# Tuning an antibody Fv against translation initiation factor IF-1

The surface this Fv covers on translation initiation factor IF-1 is a run of beta strands and their adjoining loops, with exposed hydrophobic side chains set among charged ones.

Target: MAKQDMIELDGVVVDTLPNAAFKVKLENGHEILAHVSGKIRMHHIRILPGDRVTVEISPYDLTRGRITFRRK

Starting Fv: VH: QVQLVQSGAEMKKPGSSVKVSCKASGGRLSFFQIDWVRQAPGQGLEWMGGIFPLFGTRKYAEKFQGRLTITADRATNTAYMELSSLRFEDTAIYYCARQLVYRIRGHPDDYWGQGTLVTVSS VL: DIVMTQSPLSLPVTPGEPASISCRSNQSKEYNGLKPKYNWYLQRPGQSPQVLIYFESNRFPGVPDRFSGSGSGTDFTLKISRVEAEDVGVYYCMQYSGSTTTFGPGTKVDIK

Here is the predicted structure of the unmutated complex.
Amino acid sequence: MAKQDMIELDGVVVDTLPNAAFKVKLENGHEILAHVSGKIRMHHIRILPGDRVTVEISPYDLTRGRITFRRK
Amino acid sequence: QVQLVQSGAEMKKPGSSVKVSCKASGGRLSFFQIDWVRQAPGQGLEWMGGIFPLFGTRKYAEKFQGRLTITADRATNTAYMELSSLRFEDTAIYYCARQLVYRIRGHPDDYWGQGTLVTVSS
Amino acid sequence: DIVMTQSPLSLPVTPGEPASISCRSNQSKEYNGLKPKYNWYLQRPGQSPQVLIYFESNRFPGVPDRFSGSGSGTDFTLKISRVEAEDVGVYYCMQYSGSTTTFGPGTKVDIK
């Protein structure tokens, strides 16, 4: 799957999970499991419930997403 | 590039229904939220509702609840709207659109069909 | 319900002069913890609408830099620094919130 097919949606973190995973409620109302990107980890950005995030999602695999940006 | 091509103009009587198609090419319809927007003669744009086939969600403006049905067929890459119990004030151009409310791979996308004129007259 | 207003509703312009269109929403509330998004569209005579500005202030690719968007909360402005003849048409502001879209009434821009 080429990166050019990835969907970017905004969402709100609902819960933290083991192994740096997060439950995120997307702007379309769906919940998805997401992991932080390497950039988020490298900049020591802490993701907490209630945080607004941008999630990158493959249209071919809706079971997981990648948090690429945190907004205040 | 994605193109949205709509079915042709319709002449309808009050009380009947109309079904308008919107076929996507150059991209998979199911990856997009497709909205229906109408424009009565000399009037502004009015959002009617939308479907996001990938997530299986539909939304309708309150004024169209009960009369409007939006569907999508992944096999033919086509979205549909059906408006029932037509009235004279439903005379309008009906657009399907992939409105820019989120991005795909960081790229902004906004595509509109050519419009379908539906005329309701006795 | 969300109500969008625009001012002015009719805007005669002289080519080369600036123009400004205001948009206001009756609601600024976050929906599901997310702020509303605001876009500007141009509909030229006989054409489908096309986006000019998305997410308040970003120019859509290919849109000339004479178009700019600004604002926050419930008040938004589209500016054209130097109007050209090709800018004639109806300008709509639009709010996206809670998976729903609301258009303003439109501002008709004509050459005077």
């Amino acid at each position: 799957m080429a990166k050019q097919d990835m969907i970017e949606l905004d969402g709100v973190v609902v819960d933290t999970l083991p192994n740096a995973a997060f439950k995120v409620k997307l702007e379309n109302g769906h919940e998805i499991l997401a992991h932080v990107s390497g950039k988020i980890r490298m900049h020591h950005i802490r993701i907490l419930p209630g945080d607004r995030v941008t999630v990158e999602i493959s249209p071919y695999d809706l079971t997981r997403g990648r948090i690429t940006f945190r907004r205040k | 590039q994605v193109q949205l091509v709509q079915s042709g103009a319709e002449m309808k009587k009050p009380g009947s229904s109309v079904k308008v198609s919107c076929k996507a090419s150059g991209g998979r319809l199911s990856f997009f939220q497709i909205d229906w927007v109408r424009q009565a003669p000399g009037q502004g744009l009015e959002w009617m509702g939308g479907i996001f086939p990938l997530f299986g969600t539909r939304k309708y403006a309150e004024k169209f609840q009960g009369r409007l049905t939006i569907t999508a067929d992944r096999a033919t890459n086509t979205a549909y709207m059906e408006l029932s119990s037509l009235r004279f004030e439903d005379t309008a151009i009906y657009y399907c659109a992939r409105q820019l409310v989120y991005r795909i791979r960081g790229h902004p996308d906004d595509y509109w069909g050519q419009g379908t004129l539906v005329t309701v007259s006795s | 319900d969300i109500v969008m207003t625009q001012s002015p509703l009719s805007l005669p312009v002289t080519p080369g002069e600036p123009a400004s269109i205001s948009c206001r929403s009756n609601q600024s509330k976050e929906y599901n913890g997310l702020k509303p998004k605001y876009n500007w569209y141009l509909q030229r005579p006989g054409q489908s609408p096309q986006v000019l500005i998305y997410f308040e202030s970003n120019r859509f690719p290919g849109v000339p830099d004479r178009f700019s968007g600004s604002g926050s909360g419930t008040d938004f402005t589209l500016k054209i620094s130097r109007v050209e003849a090709e800018d004639v048409g109806v300008y709509y502001c639009m709010q996206y919130s809670g998976s729903t879209t609301t258009f303003g009434p439109g501002t008709k821009v004509d050459i005077k």

The structures are computed rather than measured, so every binding outcome is a prediction too. Numbering is sequential along each chain.

At the start, heavy-chain loops cover target I7, L9, P59 and L62, and CDR-H3 pairs with the backbone of target M6 and E8. Light-chain CDR-L1 meets target D10, V12, E27 and R52. Each trial modifies the working design, meaning the best so far, and only improvements carry forward.

## Trial 1: heavy-chain F31I+R105Y, light-chain K37R

The predicted binding outlook is negative. In CDR-H3, the tyrosine hydrogen-bonds to target E8 and E56 but loses arginine's backbone bond to M6. Light-chain R37 keeps the salt bridge to target D10 and drops the one to E27. Either loss could matter.

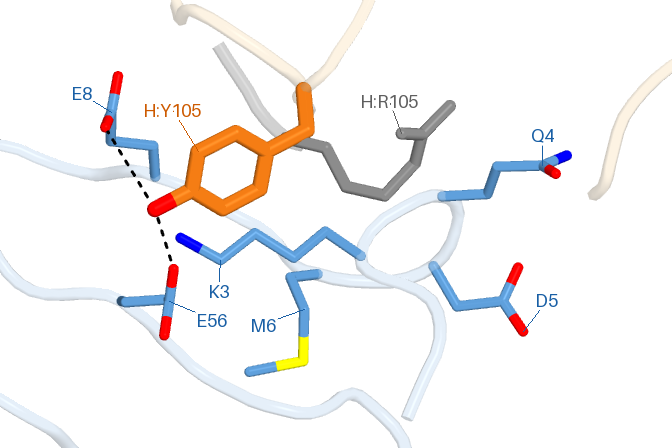
Heavy-chain R105Y near target M6, E8 and E56, with the old side chain gray, the new one orange and target residues blue. These views use one predicted model apiece and draw its polar contacts as dashes; the text counts only contacts that most of the models share.

## Trial 2: heavy-chain F31V+F55I+G106L, light-chain N32D

This variant should bind less tightly than the working design. It removes rings that rested against target P59 and Y60 (heavy-chain F31) and L9, H30 and L62 (heavy-chain F55). Lost packing is plausible, but the variant cannot be placed reliably.

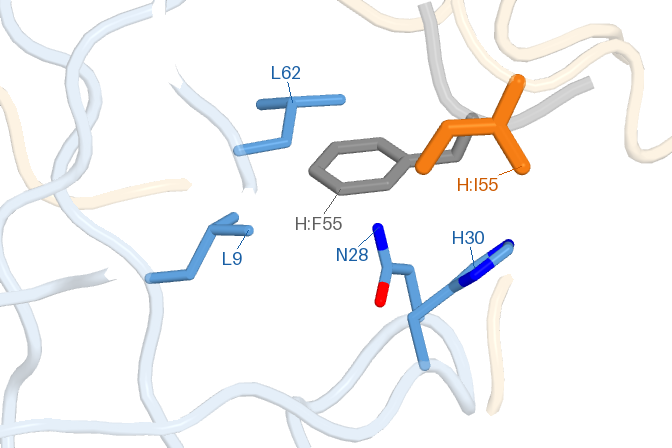
Heavy-chain F55I, laid onto the earlier pose, near target L9, H30 and L62.

## Trial 3: heavy-chain F31Y+R103W+R105T, light-chain G33R

As far as predicted binding goes, this set is very detrimental. It replaces both CDR-H3 arginines that paired with the target backbone, one also salt-bridged to target E8, plus the CDR-L1 glycine bonded to target R52. No dependable pose emerges to show what takes over.

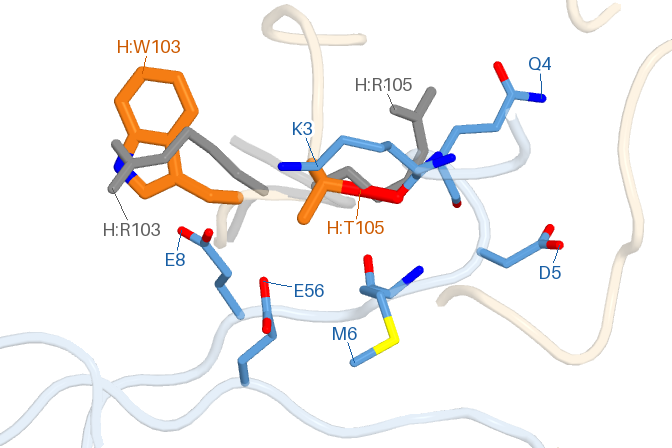
Heavy-chain R103W+R105T near target D5, M6 and E8.

## Trial 4: heavy-chain L54Y+F55W+R105V, light-chain S99E

Compared with the working design, these substitutions produce looser modelled binding. The CDR-H2 tryptophan reaches further, to target L26 and N28, but heavy-chain Y54 loses target P59 and heavy-chain V105 loses target K3 and Q4. The larger ring apparently does not compensate.

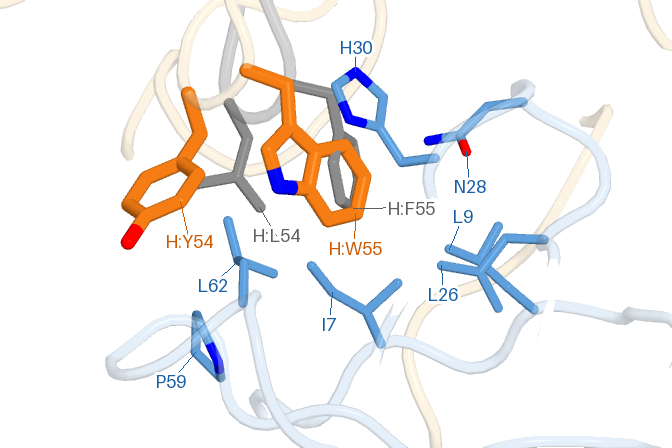
Heavy-chain L54Y+F55W near target L9, H30, P59 and L62.

## Trial 5: heavy-chain F55T+R103D, light-chain G33Q

Let's take these together: they are predicted to hurt binding badly. Threonine removes the ring covering target L9, and aspartate puts a negative charge where arginine paired with target E8. Repulsion is a reasonable guess, though the pose is uncertain.

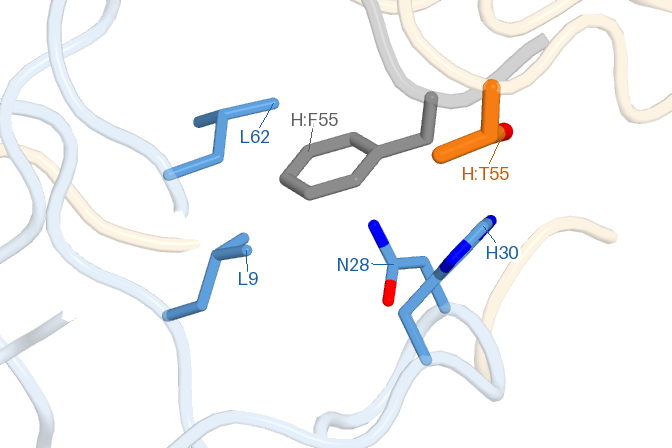
Heavy-chain F55T, laid onto the earlier pose, near target L9, H30 and L62.

## Trial 6: heavy-chain L54E+R103N+I104L, light-chain K35L

This combination is expected to make the Fv less sticky. Glutamate puts a charge where leucine met hydrophobic target P59 and L62, and asparagine cannot form a salt bridge with target E8. Without a trustworthy pose, both explanations are tentative.

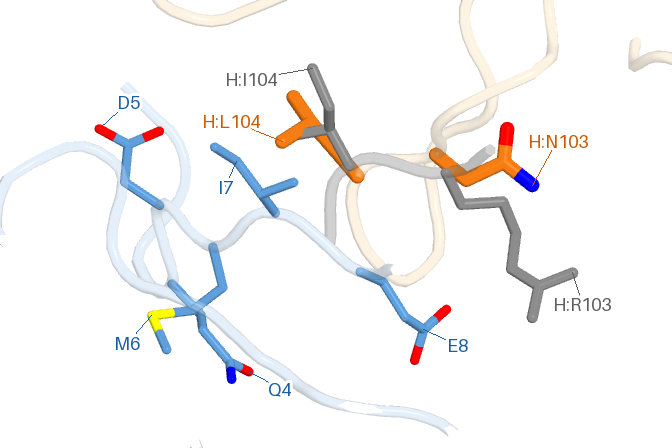
Heavy-chain R103N+I104L near target D5, I7 and E8.

## Trial 7: heavy-chain F31I, light-chain L34F+K35P+T100I

The predicted outlook is roughly neutral. Heavy-chain I31 trades target Y60 for I7, while heavy-chain R28 picks up target Y60. Light-chain F34 keeps most of leucine's contacts, and proline removes a positive charge near target R52, but salt bridges to target R52 and D10 disappear. Gains and losses may cancel.

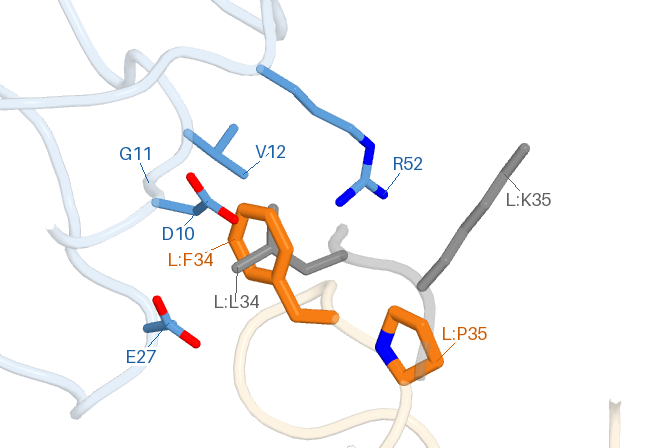
Light-chain L34F+K35P near target D10, V12, E27 and R52.

## Trial 8: light-chain K35R+S99M

This variant should bind more tightly, and it becomes the working design. In CDR-L3, methionine rests against target N28, which serine only grazed. In CDR-L1, arginine lies against target R52 despite their like charges, as flat guanidinium groups can. Heavy-chain R103 also gains a salt bridge to target D10, although the backbone bond to target M6 is lost. Neither substitution can be credited alone.

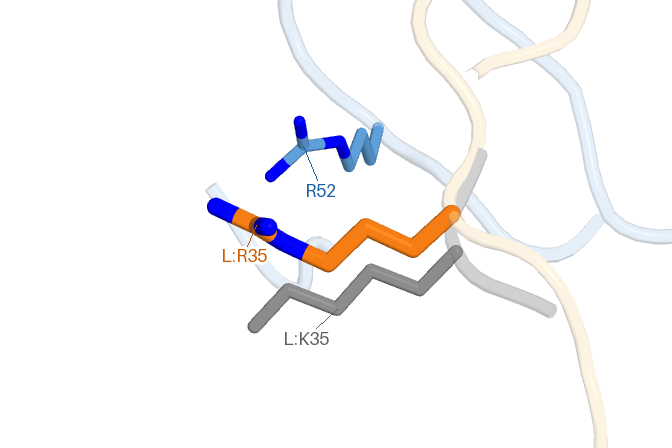
Light-chain K35R beside target R52.

## Trial 9: heavy-chain F31I+Y102F+I104V, light-chain T101I

For predicted binding, this set is beneficial, and all four substitutions carry forward. Heavy-chain I31 trades target P59 for I7, and heavy-chain F102 trades target E27 for I7 while keeping L9. Heavy-chain V104 meets target D5, heavy-chain F52 gains target L9 and N28, and the backbone bond to target M6 returns. Light-chain I101 makes no lasting contact. Better hydrophobic cover of target I7 and L9 may explain the gain.

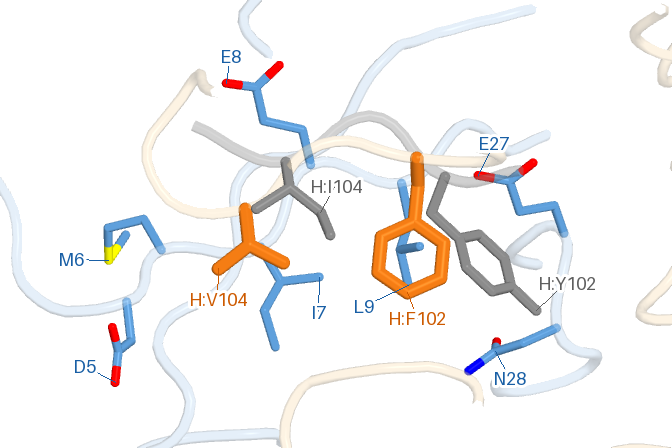
Heavy-chain Y102F+I104V near target D5, I7 and L9.

## Trial 10: heavy-chain R105W, light-chain N32Y+M99R

Against the working design, these produce much looser modelled binding. Tryptophan keeps the backbone bond to target M6 but gives up a salt bridge to D5, and light-chain R99 loses methionine's contact with target N28. Light-chain Y32 adds target E27 and G29, apparently not enough to compensate.

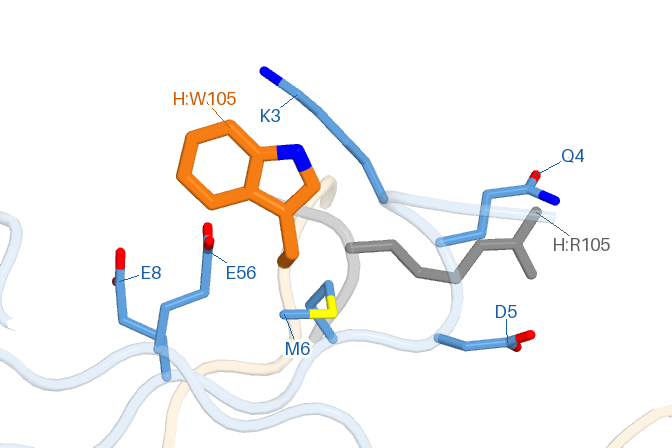
Heavy-chain R105W near target K3, D5 and M6.

## Trial 11: heavy-chain V104I, light-chain R35Q+Y96F

Consider these three: they are predicted to hurt binding severely. Heavy-chain I104 still touches target D5, and light-chain F96 still only brushes target E27. Glutamine loses arginine's packing against target R52 and its hydrogen bond to the K72 backbone. That is the most visible change, but CDR-H2 also loses contacts with target L9 and I57.

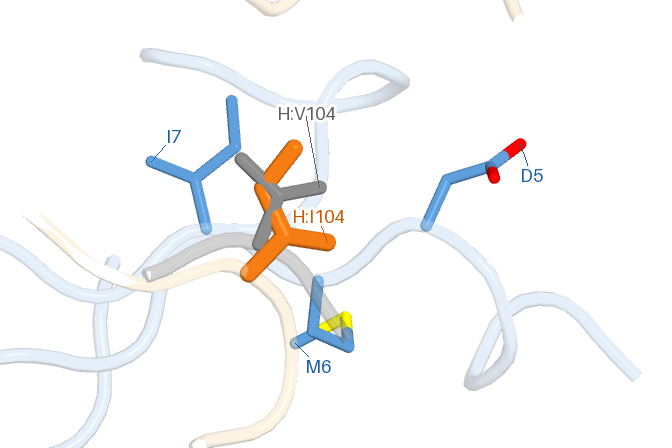
Heavy-chain V104I near target D5, M6 and I7.

## Trial 12: heavy-chain F55S, light-chain G33S+L34S

These serines should leave the Fv far less sticky. Heavy-chain S55 keeps target H30 but loses L9, I57 and L62. Light-chain S34 keeps target E27 but loses D10, G11, V12 and R52. Serine is probably too small and polar for either site.

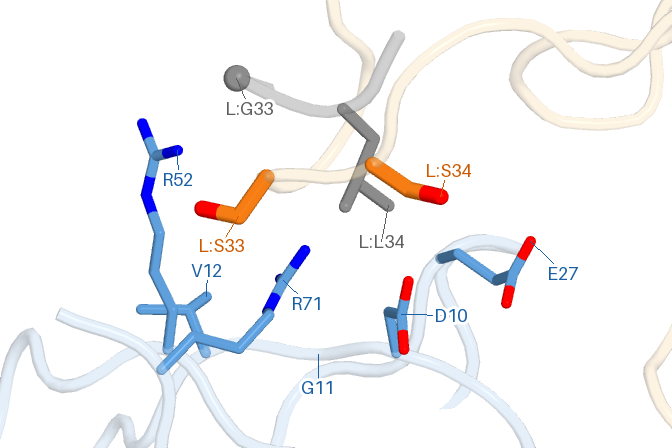
Light-chain G33S+L34S near target V12, E27 and R52, with the old binder laid onto the new pose.

## Trial 13: heavy-chain R28T, light-chain Y31K+L34F

The computed outlook is negative. Light-chain K31 loses tyrosine's contact with target E27 and forms no salt bridge in return. Light-chain F34 trades target R52 for L26, and light-chain R35 also leaves target R52. Heavy-chain R28 only skimmed target Y60, so CDR-L1 is the likelier cause.

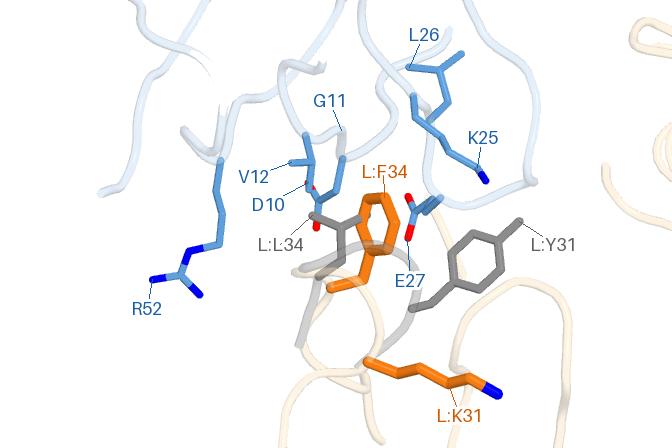
Light-chain Y31K+L34F near target L26, E27 and R52.

## Trial 14: heavy-chain I31W+F52L, light-chain Y31L

This variant should bind far less tightly. Heavy-chain W31 leaves target I7 for P59 and Y60, heavy-chain L52 loses target L9, and light-chain L31 loses target E27. Thinner cover of the hydrophobic patch may contribute.

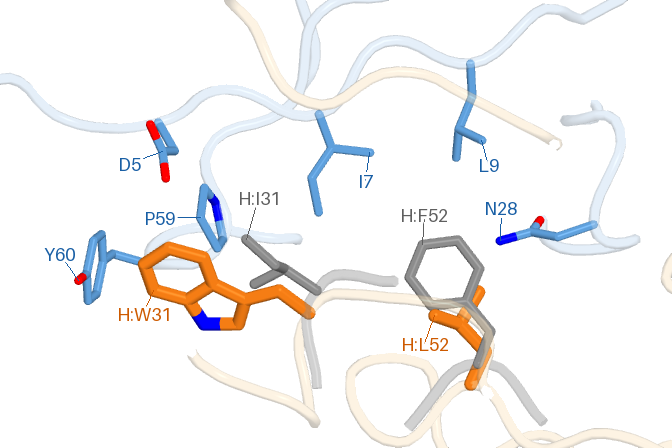
Heavy-chain I31W+F52L near target I7, L9, N28 and P59.

## Trial 15: heavy-chain V101K, light-chain K37Y

As far as modelled binding goes, this pair is very detrimental. The new CDR-H3 lysine forms a salt bridge with target E27, which valine hardly reached. However, the CDR-L1 tyrosine loses the bridges to both target D10 and E27, and the pose shifts. A charge supplied from another loop seems a poor replacement.

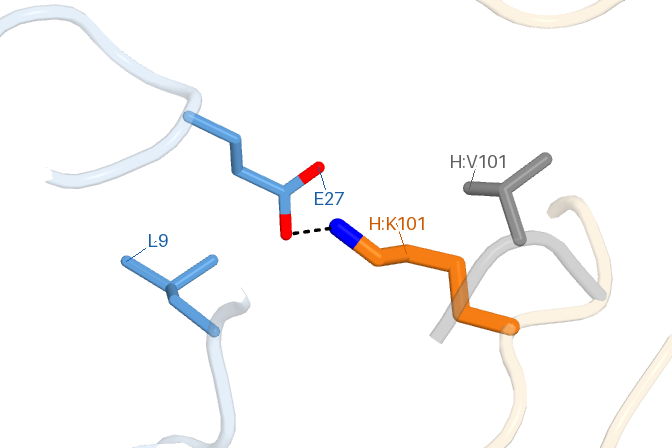
Heavy-chain V101K near target L9 and E27, with the old binder laid onto the new pose.

## Trial 16: light-chain N32A+L34W+R35D

Relative to the working design, these produce much looser predicted binding. Alanine weakens the contact with target K25. Tryptophan reaches target R71 and hydrogen-bonds to the G11 backbone but loses V12. Aspartate might seem a natural partner for target R52, yet it makes no stable contact.

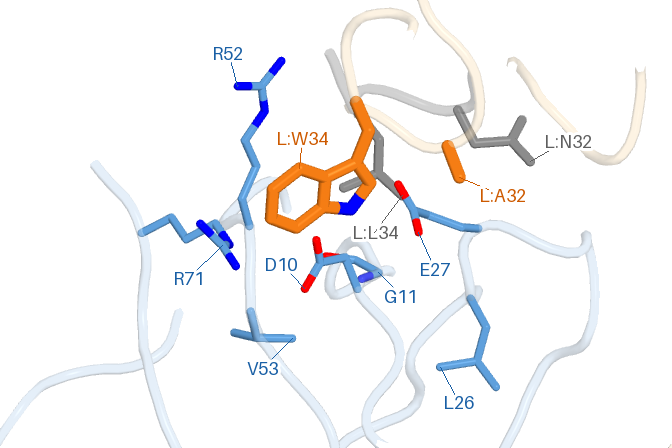
Light-chain N32A+L34W near target G11, E27, R52 and R71.

## Trial 17: heavy-chain S30V, light-chain E56D+F60A

Let's look at this set: it is predicted to help binding, and it carries forward. None of these CDR-H1 and CDR-L2 positions touches the target consistently before or after, so the contacts do not explain the gain.

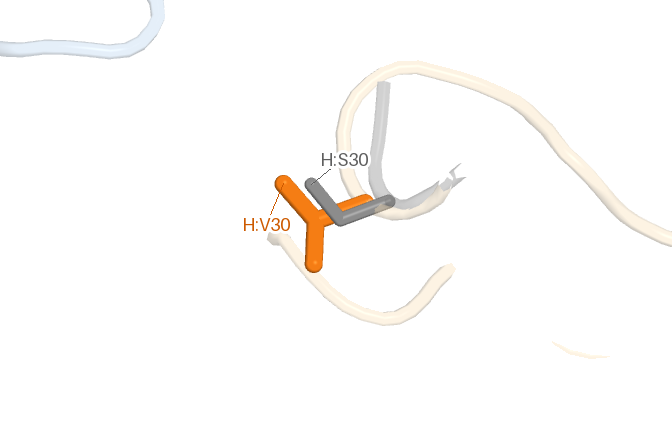
Heavy-chain S30V, with no target residue close enough to draw.

## The overall best design

The best design carries heavy-chain S30V+F31I+Y102F+I104V and light-chain K35R+E56D+F60A+S99M+T101I. It is predicted to bind far better than the start, and its interface is modelled with confidence.

Final Fv: VH: QVQLVQSGAEMKKPGSSVKVSCKASGGRLVIFQIDWVRQAPGQGLEWMGGIFPLFGTRKYAEKFQGRLTITADRATNTAYMELSSLRFEDTAIYYCARQLVFRVRGHPDDYWGQGTLVTVSS VL: DIVMTQSPLSLPVTPGEPASISCRSNQSKEYNGLRPKYNWYLQRPGQSPQVLIYFDSNRAPGVPDRFSGSGSGTDFTLKISRVEAEDVGVYYCMQYSGMTITFGPGTKVDIK

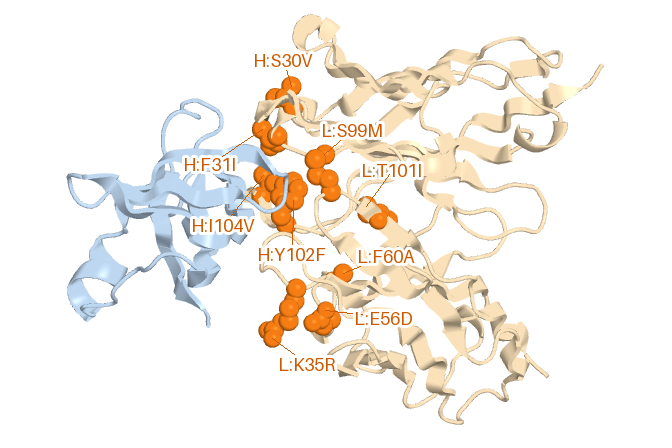
The final complex, with the target pale blue, the binder pale orange and side chains changed from the start as orange spheres.

## What IF-1 wants from a binder

Every substitution came with others, so these preferences are inferences.

The predictions favor hydrophobic cover over target I7, L9, P59 and L62, supplied by heavy-chain I31, F52, L54, F55, F102 and V104. They also favor keeping heavy-chain R103 and R105, whose backbones pair with the target strand and whose charges suit its acidic surroundings.

On the other side, they favor light-chain L34 against target D10 through V12, and light-chain K37 bridging target D10 and E27. Light-chain Y31 and M99 provide packing at target E27 and N28. Around target R52, they favor light-chain E30, G33 and R35, although an earlier set with light-chain K35P was tolerated.

Avoid small or polar residues at heavy-chain 55 and light-chain 34, and avoid replacing the CDR-H3 arginines or light-chain K37. Be wary of choosing by bulk or charge alone: every set that introduced tryptophan was predicted to bind worse, as were those offering new lysines to target E27 or an aspartate to target R52.